Scientist: The target is MtaR, a bacterial LysR-family regulator of methionine biosynthesis and transport.

Target sequence: MTLQQLKYAIEVANRGSMNEAAKRLFISQPSLSNAMKDLEEELRITIFERTNKGISLSKEGAEFLAYARQVVEQAELLEARYLNAKPSPQHFSVSTQTMRSR

Starting nanobody, numbered sequentially: QVKLQESGGGLVQPGGSLRLSCASSVPISSFEIMGWYRQAPGKQRELVAGILESRLTSYADSVKGRFTISRDDAKNTVFLQMNSLTTEDTAVYYCNAKVFTGSGLLEYWGQGTQVTVSS

Computed backbone of the complex, before any changes:
């Protein structure tokens, strides 16, 4: 199970269409479909169900995606903390209004 | 604040070439997906080309073999090389960047640059 698979699953759910999600992700629909099949096989659940109106979530799929959104959110927070352009030095002092510290 | 600024548009004759640039106010490694869209008068905005952080690329069928997307992380810039231009390529070209969140893809758009192909 990879973070990319979780991100893809969220986008498929948000679009309700494998084809529309693939367009927004700039990947082929077969590649996206295979990634979703690999995820479902690993988890031994069905996440997405085909209907006459497109793709819907199974009950297990909706539960899984609730966790997946939290995982992606935490990954986003980690990246924001550690991939910022500048570190935030703790030694900024309160002694200067134009500069915080030396 | 993320800012995307396109440049390099203009007037060009059919068969000519242009190179578009999209400069980012933040490192482009911050975005998982970047790309170019275009909108001609009276038409919907359409995908032209995309590039992933992994550097995998994707193109609309109408531009394959003529357009090349690339990225330069050191310059915080994505490029679109457009060759063999036709009047059908006349549009406003928009830079787009996407980042994944728990709620899905969050998008940022540039203000666009005009490309006009006419004899």
């Amino acid at each position: 199970m990879t973070l990319q698979q979780l991100k893809y699953a969220i986008e498929v759910a948000n679009r309700g269409s494998m084809n529309e999600a693939a367009k927004r992700l700039f990947i082929s629909q077969p590649s996206l479909s295979n990634a979703m099949k690999d995820l479902e096989e690993e988890l031994r659940i069905t996440i997405f169900e085909r209907t006459n109106k497109g793709i819907s979530l199974s009950k297990e799929g909706a539960e899984f995606l609730a966790y997946a959104r939290q995982v992606v959110e935490q990954a986003e927070l980690l990246e924001a903390r550690y991939l910022n352009a500048k570190p935030s030095p703790q030694h900024f002092s309160v002694s200067t209004q134009t500069m915080r510290s030396r | 604040q993320v800012k995307l600024q396109e440049s390099g548009g203009g007037l060009v004759q059919p068969g000519g070439s242009l190179r578009l640039s999209c400069a980012s106010s933040v490192p482009i490694s911050s975005f998982e997906i970047m790309g170019w869209y275009r909108q001609a008068p009276g038409k919907q905005r359409e995908l032209v080309a995309g590039i992933l952080e992994s550097r995998l690329t994707s193109y609309a069928d109408s531009v394959k073999g003529r357009f090349t997307i690339s990225r330069d992380d050191a310059k915080n810039t994505v490029f679109l090389q457009m060759n063999s231009l036709t009047t059908e390529d006349t549009a406003v070209y928009y830079c787009n960047a996407k980042v994944f969140t728990g709620s899905g893809l969050l998008e940022y758009w540039g203000q666009g640059t005009q490309v006009t192909v006419s004899s």

All structures and binding changes here are computed predictions, not observations.

The first candidate has F31→I in CDR1, S58→D in CDR2 and F100→L in CDR3. F31 has no steady contact, S58 grazes target F26, and F100 rests against target K7 and L25. What happens?

Colleague: It is a poorer predicted binder, so the starting design remains our template. L100 adds target Y8 and D58 meets F26, but the pose shifts and binder E107 loses its salt bridge to target R24, perhaps outweighing those gains.

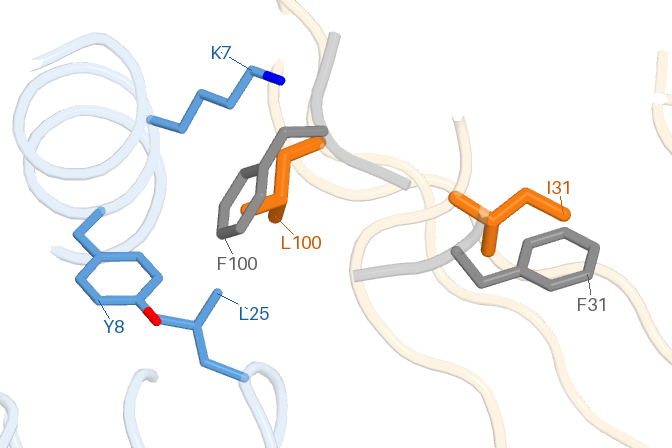
F100→L and F31→I with target K7, Y8 and L25; old side chains are gray, new ones orange and target residues blue. These views use one predicted model apiece and draw its polar contacts as dashes; the text goes by what most predictions agree on, which may be fewer bonds.

Scientist: What about I33→M and G35→L in CDR1, with G102→S in CDR3? I33 lies against target L25 and F26, G35 brushes F26, and G102's backbone hydrogen-bonds to target R69.

Colleague: This is predicted to weaken binding greatly. No reliable pose emerges, though crowding at either glycine site is plausible.

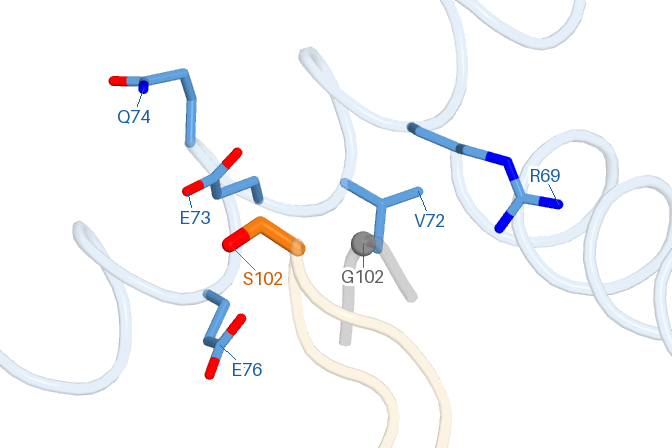
G102→S, overlaid on the template's pose, near target R69, V72 and E76.

Scientist: And G102→D with G50→W, at a CDR2 position just reaching target F26?

Colleague: It underperforms badly in silico, again without a dependable pose. Both sites may lack room, and aspartate could face repulsion from nearby target E73.

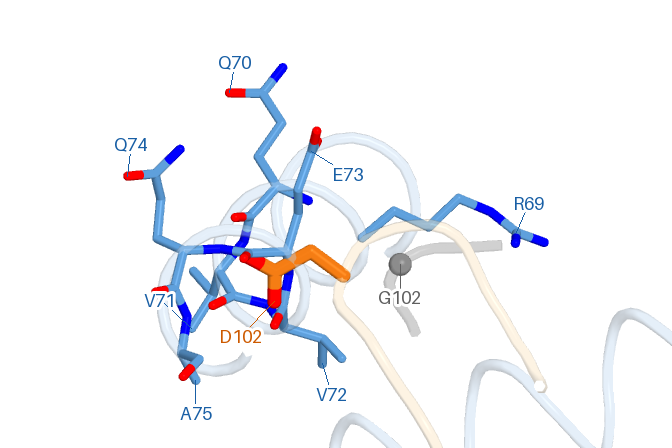
G102→D, overlaid on the template's pose, near target R69, V72 and E73.

Scientist: Next are S58→K, at the edge of target F26, and V99→K, where CDR3 has no stable contact.

Colleague: That is a better predicted binder and becomes the template. K58 lies against F26, while K99 forms a salt bridge with target E76. Lysine probably suits both, offering a hydrocarbon stem for the ring and a positive tip for the acid.

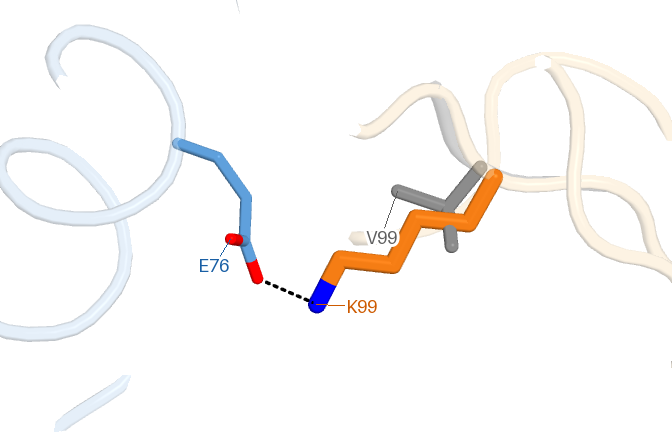
V99→K with target E76.

Scientist: Now take S30→I and F31→L in CDR1, plus F100→L. S30 skims target N84, F31 has no lasting contact, and F100 meets target K7 and L25.

Colleague: These are predicted to strengthen binding, and all carry forward. I30 packs against target E79 and L100 adds Y8. Binder K99 now pairs with target E79, although the bridge from binder E107 to target R24 disappears. Broader packing may help, but F100→L also appeared in a poorer candidate, so it cannot take the credit alone.

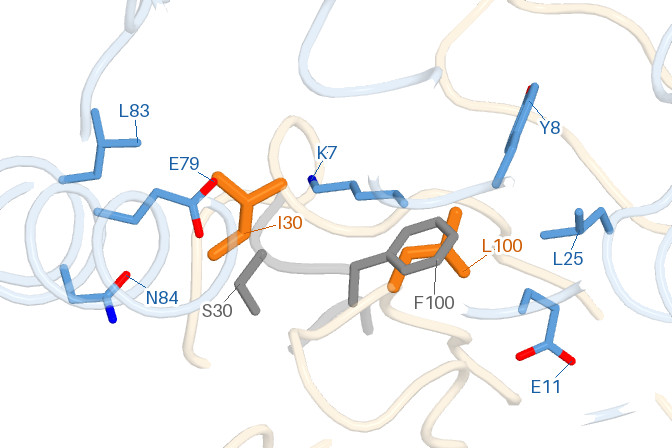
F100→L and S30→I with target K7, Y8, L25 and E79.

Scientist: How about G50→L, beside target F26, with L105→R in CDR3? L105 rests on target R24 and hydrogen-bonds through its backbone to target E11.

Colleague: Expect the pair to hurt considerably. R105 bonds to R24's backbone but brings two positive charges together. L50 meets F26, yet the pose moves and binder L47 and K58 lose that ring. Repulsion and crowding could both contribute.

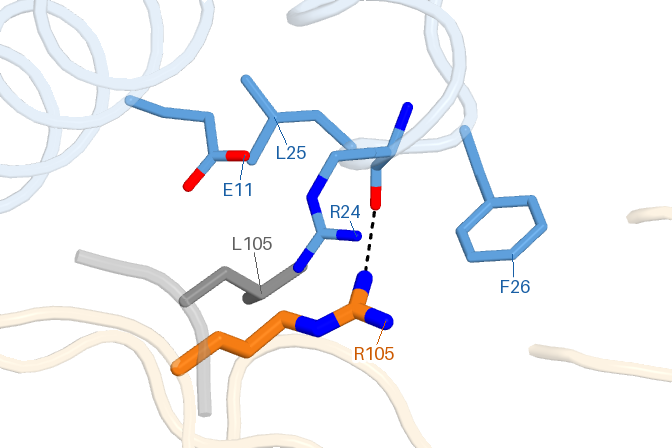
L105→R with target E11 and R24.

Scientist: Suppose we combine I33→V with L52→N and E53→D in CDR2. I33 contacts target L25 and F26, L52 contacts F26, and E53 has no steady partner.

Colleague: Predicted binding is essentially unchanged, and the template stays. V33 keeps both contacts, N52 hydrogen-bonds to F26's backbone, and D53 grazes target Q4. Small gains and losses may cancel.

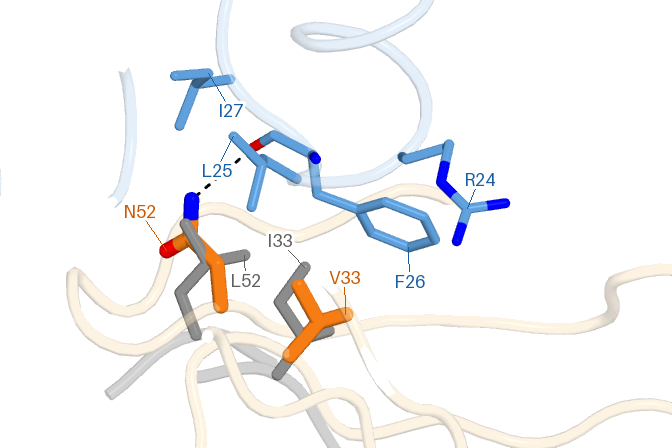
I33→V and L52→N with target L25 and F26.

Scientist: What if L52→N comes with K98→G in CDR3 instead? L52 leans on target F26, while K98 only brushes R24 and F26.

Colleague: This outperforms the template in silico and replaces it. N52 hydrogen-bonds to the backbone of target L25 and F26, and G98 has no steady contact. Binder I33 and N96 gain target R24, and binder E53 bonds to target Q4. Removing lysine may make room near R24, though neither substitution is isolated.

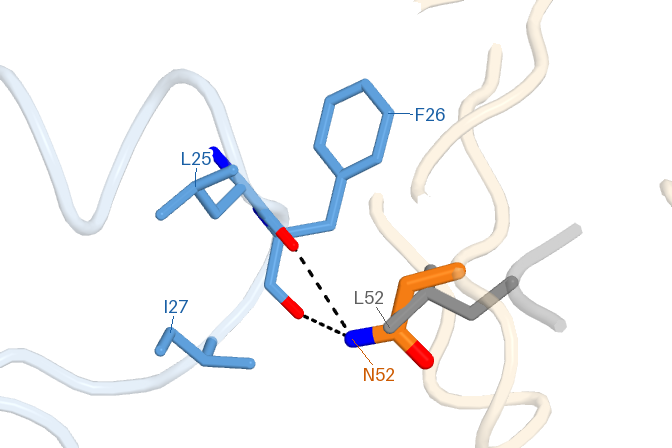
L52→N with target L25, F26 and I27.

Scientist: Then consider N52→D, at those backbone bonds, and L56→I, where CDR2 lightly touches target F26 and I27.

Colleague: It is a much poorer predicted binder. I56 still grazes F26, but D52 loses steady contact. Asparagine's amide can donate hydrogen bonds to backbone carbonyls and charged aspartate cannot, which probably matters here.

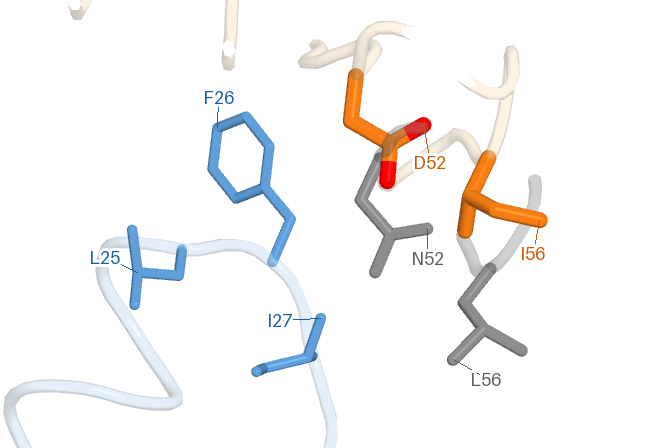
N52→D and L56→I with target L25, F26 and I27.

Scientist: How do I30→L, G102→L and CDR3's E107→M fare? I30 contacts target E79, G102's backbone bonds to target R69 and E76, and E107 is again paired with target R24.

Colleague: They are predicted to weaken binding sharply. L30 adds target L83, and L102 keeps its bonds while packing against R69 and E73. But M107 cannot form the salt bridge, and binder I33 and N96 also lose R24. The losses there may outweigh the extra packing.

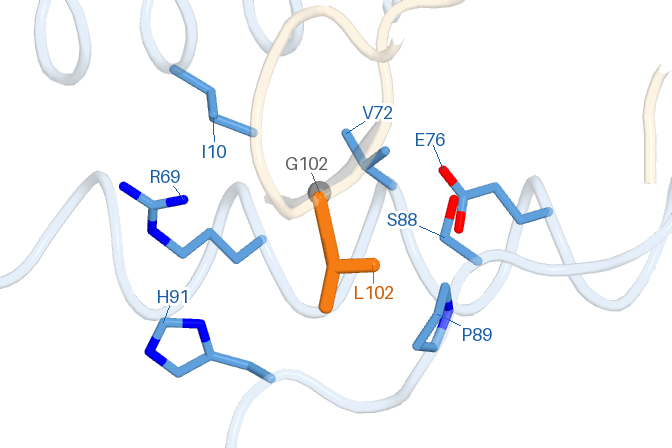
G102→L with target R69, V72 and E76.

Scientist: And N52→L with L105→P? N52 holds the backbone of target L25 and F26, while L105 engages target E11 and R24.

Colleague: In silico, it underperforms by a wide margin. L52 merely packs against F26, and P105 contacts target N14 instead. Leucine's side chain cannot hydrogen-bond and proline lacks a backbone NH, so lost bonds at both sites are a likely cause.

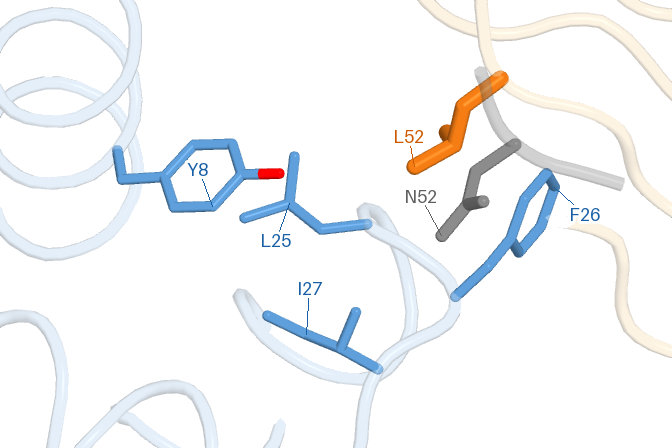
N52→L with target L25 and F26.

Scientist: Another candidate pairs I51→Y, where CDR2 skims target F26, with L105→V, at the contact with target E11 and R24.

Colleague: That is expected to hurt. Y51 still only skims F26, and V105 keeps the backbone bond and touches both residues. Binder L100 loses target E11, but the contacts offer no clear explanation.

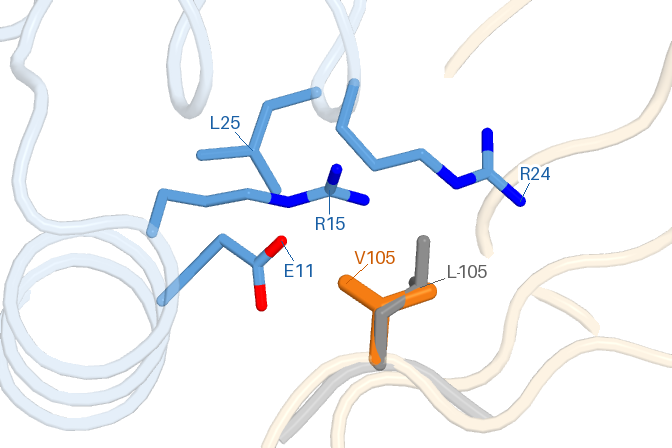
L105→V with target E11 and R24.

Scientist: What of E32→Y in CDR1 with N52→F? E32 forms a salt bridge with target K7, and N52 bonds to the target backbone.

Colleague: The result is a poorer predicted binder. Y32 packs and hydrogen-bonds with target Y8 and L25, and F52 meets F26. These contacts apparently fail to repay the lost bridge and backbone bonds, and binder I33 also loses target R24 and L25.

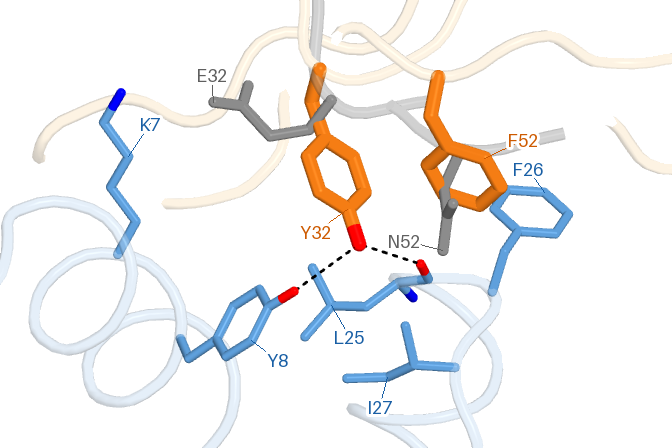
E32→Y and N52→F with target K7, Y8, L25 and F26.

Scientist: Take P27→L in CDR1 and L100→T. P27 rests on target L83, and L100 now spans target K7, Y8, E11 and L25.

Colleague: Binding is predicted to weaken substantially. L27 has no steady contact, and T100 keeps only K7. Threonine is probably too small and polar to cover that patch, though losing proline's packing and rigidity could also count.

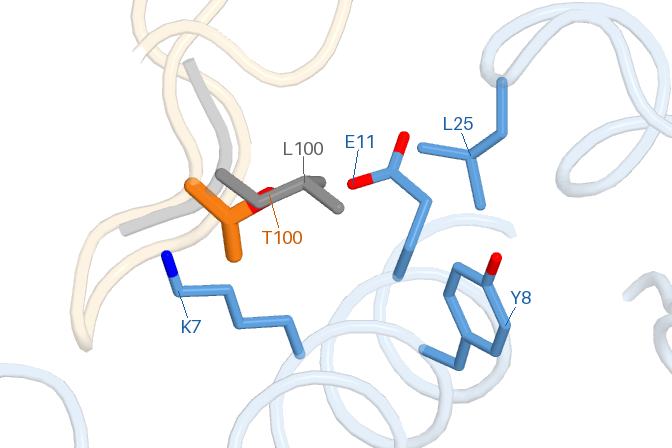
L100→T with target K7, Y8, E11 and L25.

Scientist: What about I33→E, G50→R and L100→G? I33 touches target R24, L25 and F26, G50 borders F26, and L100 covers the patch around target Y8.

Colleague: They are expected to hurt severely, and no trustworthy pose results. Placing charges beside hydrophobic L25 and F26 while removing the leucine side chain could undermine the central packing.

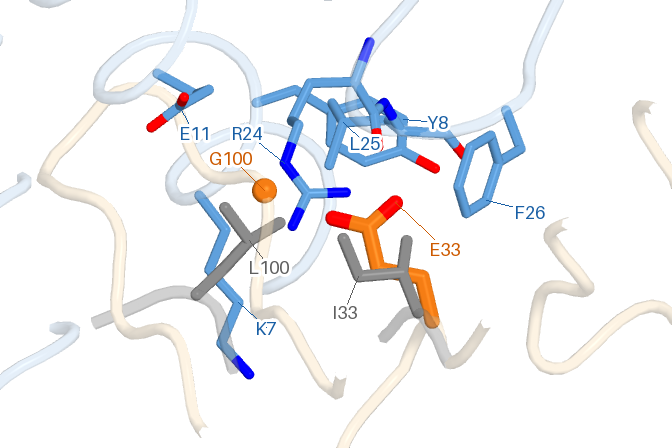
L100→G and I33→E, overlaid on the template's pose, near target Y8, L25 and F26.

Scientist: And P27→E, N52→W and G104→R? P27 contacts target L83, N52 bonds to the target backbone, and G104 in CDR3 brushes target I10, E11, N14 and R69.

Colleague: This underperforms heavily in silico. The pose is too uncertain to assign contacts, but large side chains at 52 and 104 may not fit.

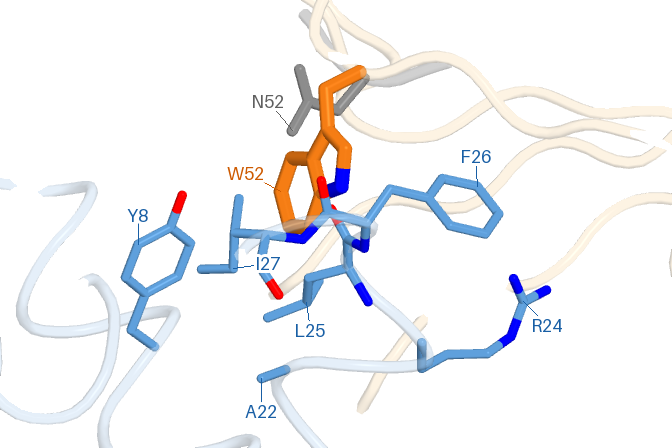
N52→W, overlaid on the template's pose, near target L25, F26 and I27.

Scientist: Which design is best overall?

Colleague: The template carrying S30→I, F31→L, L52→N, S58→K, K98→G, V99→K and F100→L. It is a far better predicted binder than the start, with a confidently modelled interface.

Final sequence: QVKLQESGGGLVQPGGSLRLSCASSVPISILEIMGWYRQAPGKQRELVAGINESRLTKYADSVKGRFTISRDDAKNTVFLQMNSLTTEDTAVYYCNAGKLTGSGLLEYWGQGTQVTVSS

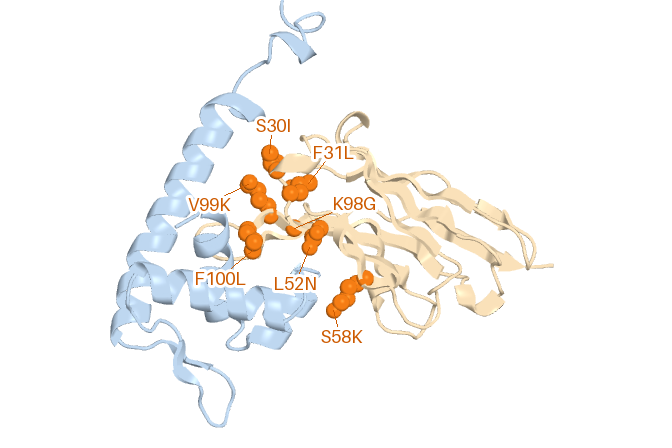
The final complex, with the target pale blue, the binder pale orange and substituted side chains as orange spheres.

Scientist: So what does this target want from a binder?

Colleague: The predictions favor nonpolar packing around target L25 and F26, supplied by binder I33, framework L47 and the stem of K58, with L100 extending it to target K7 and Y8. At binder position 52 they favor an amide that can bond to the target backbone. Binder P27 and I30 pack against target L83 and E79.

Around that packing, they favor complementary charges: binder E32 with target K7, binder E107 with target R24, and binder K99 with target E76 or E79. The CDR3 backbone at 102, 103 and 105 bonds to target R69, E76, N14 and E11, with leucine preferred at 105.

They argue against enlarging binder glycines 35, 50, 102 and 104, shrinking L100, putting aspartate or a hydrophobic residue in place of N52, or using arginine or proline at 105. Because the substitutions come in groups, these preferences remain inferences.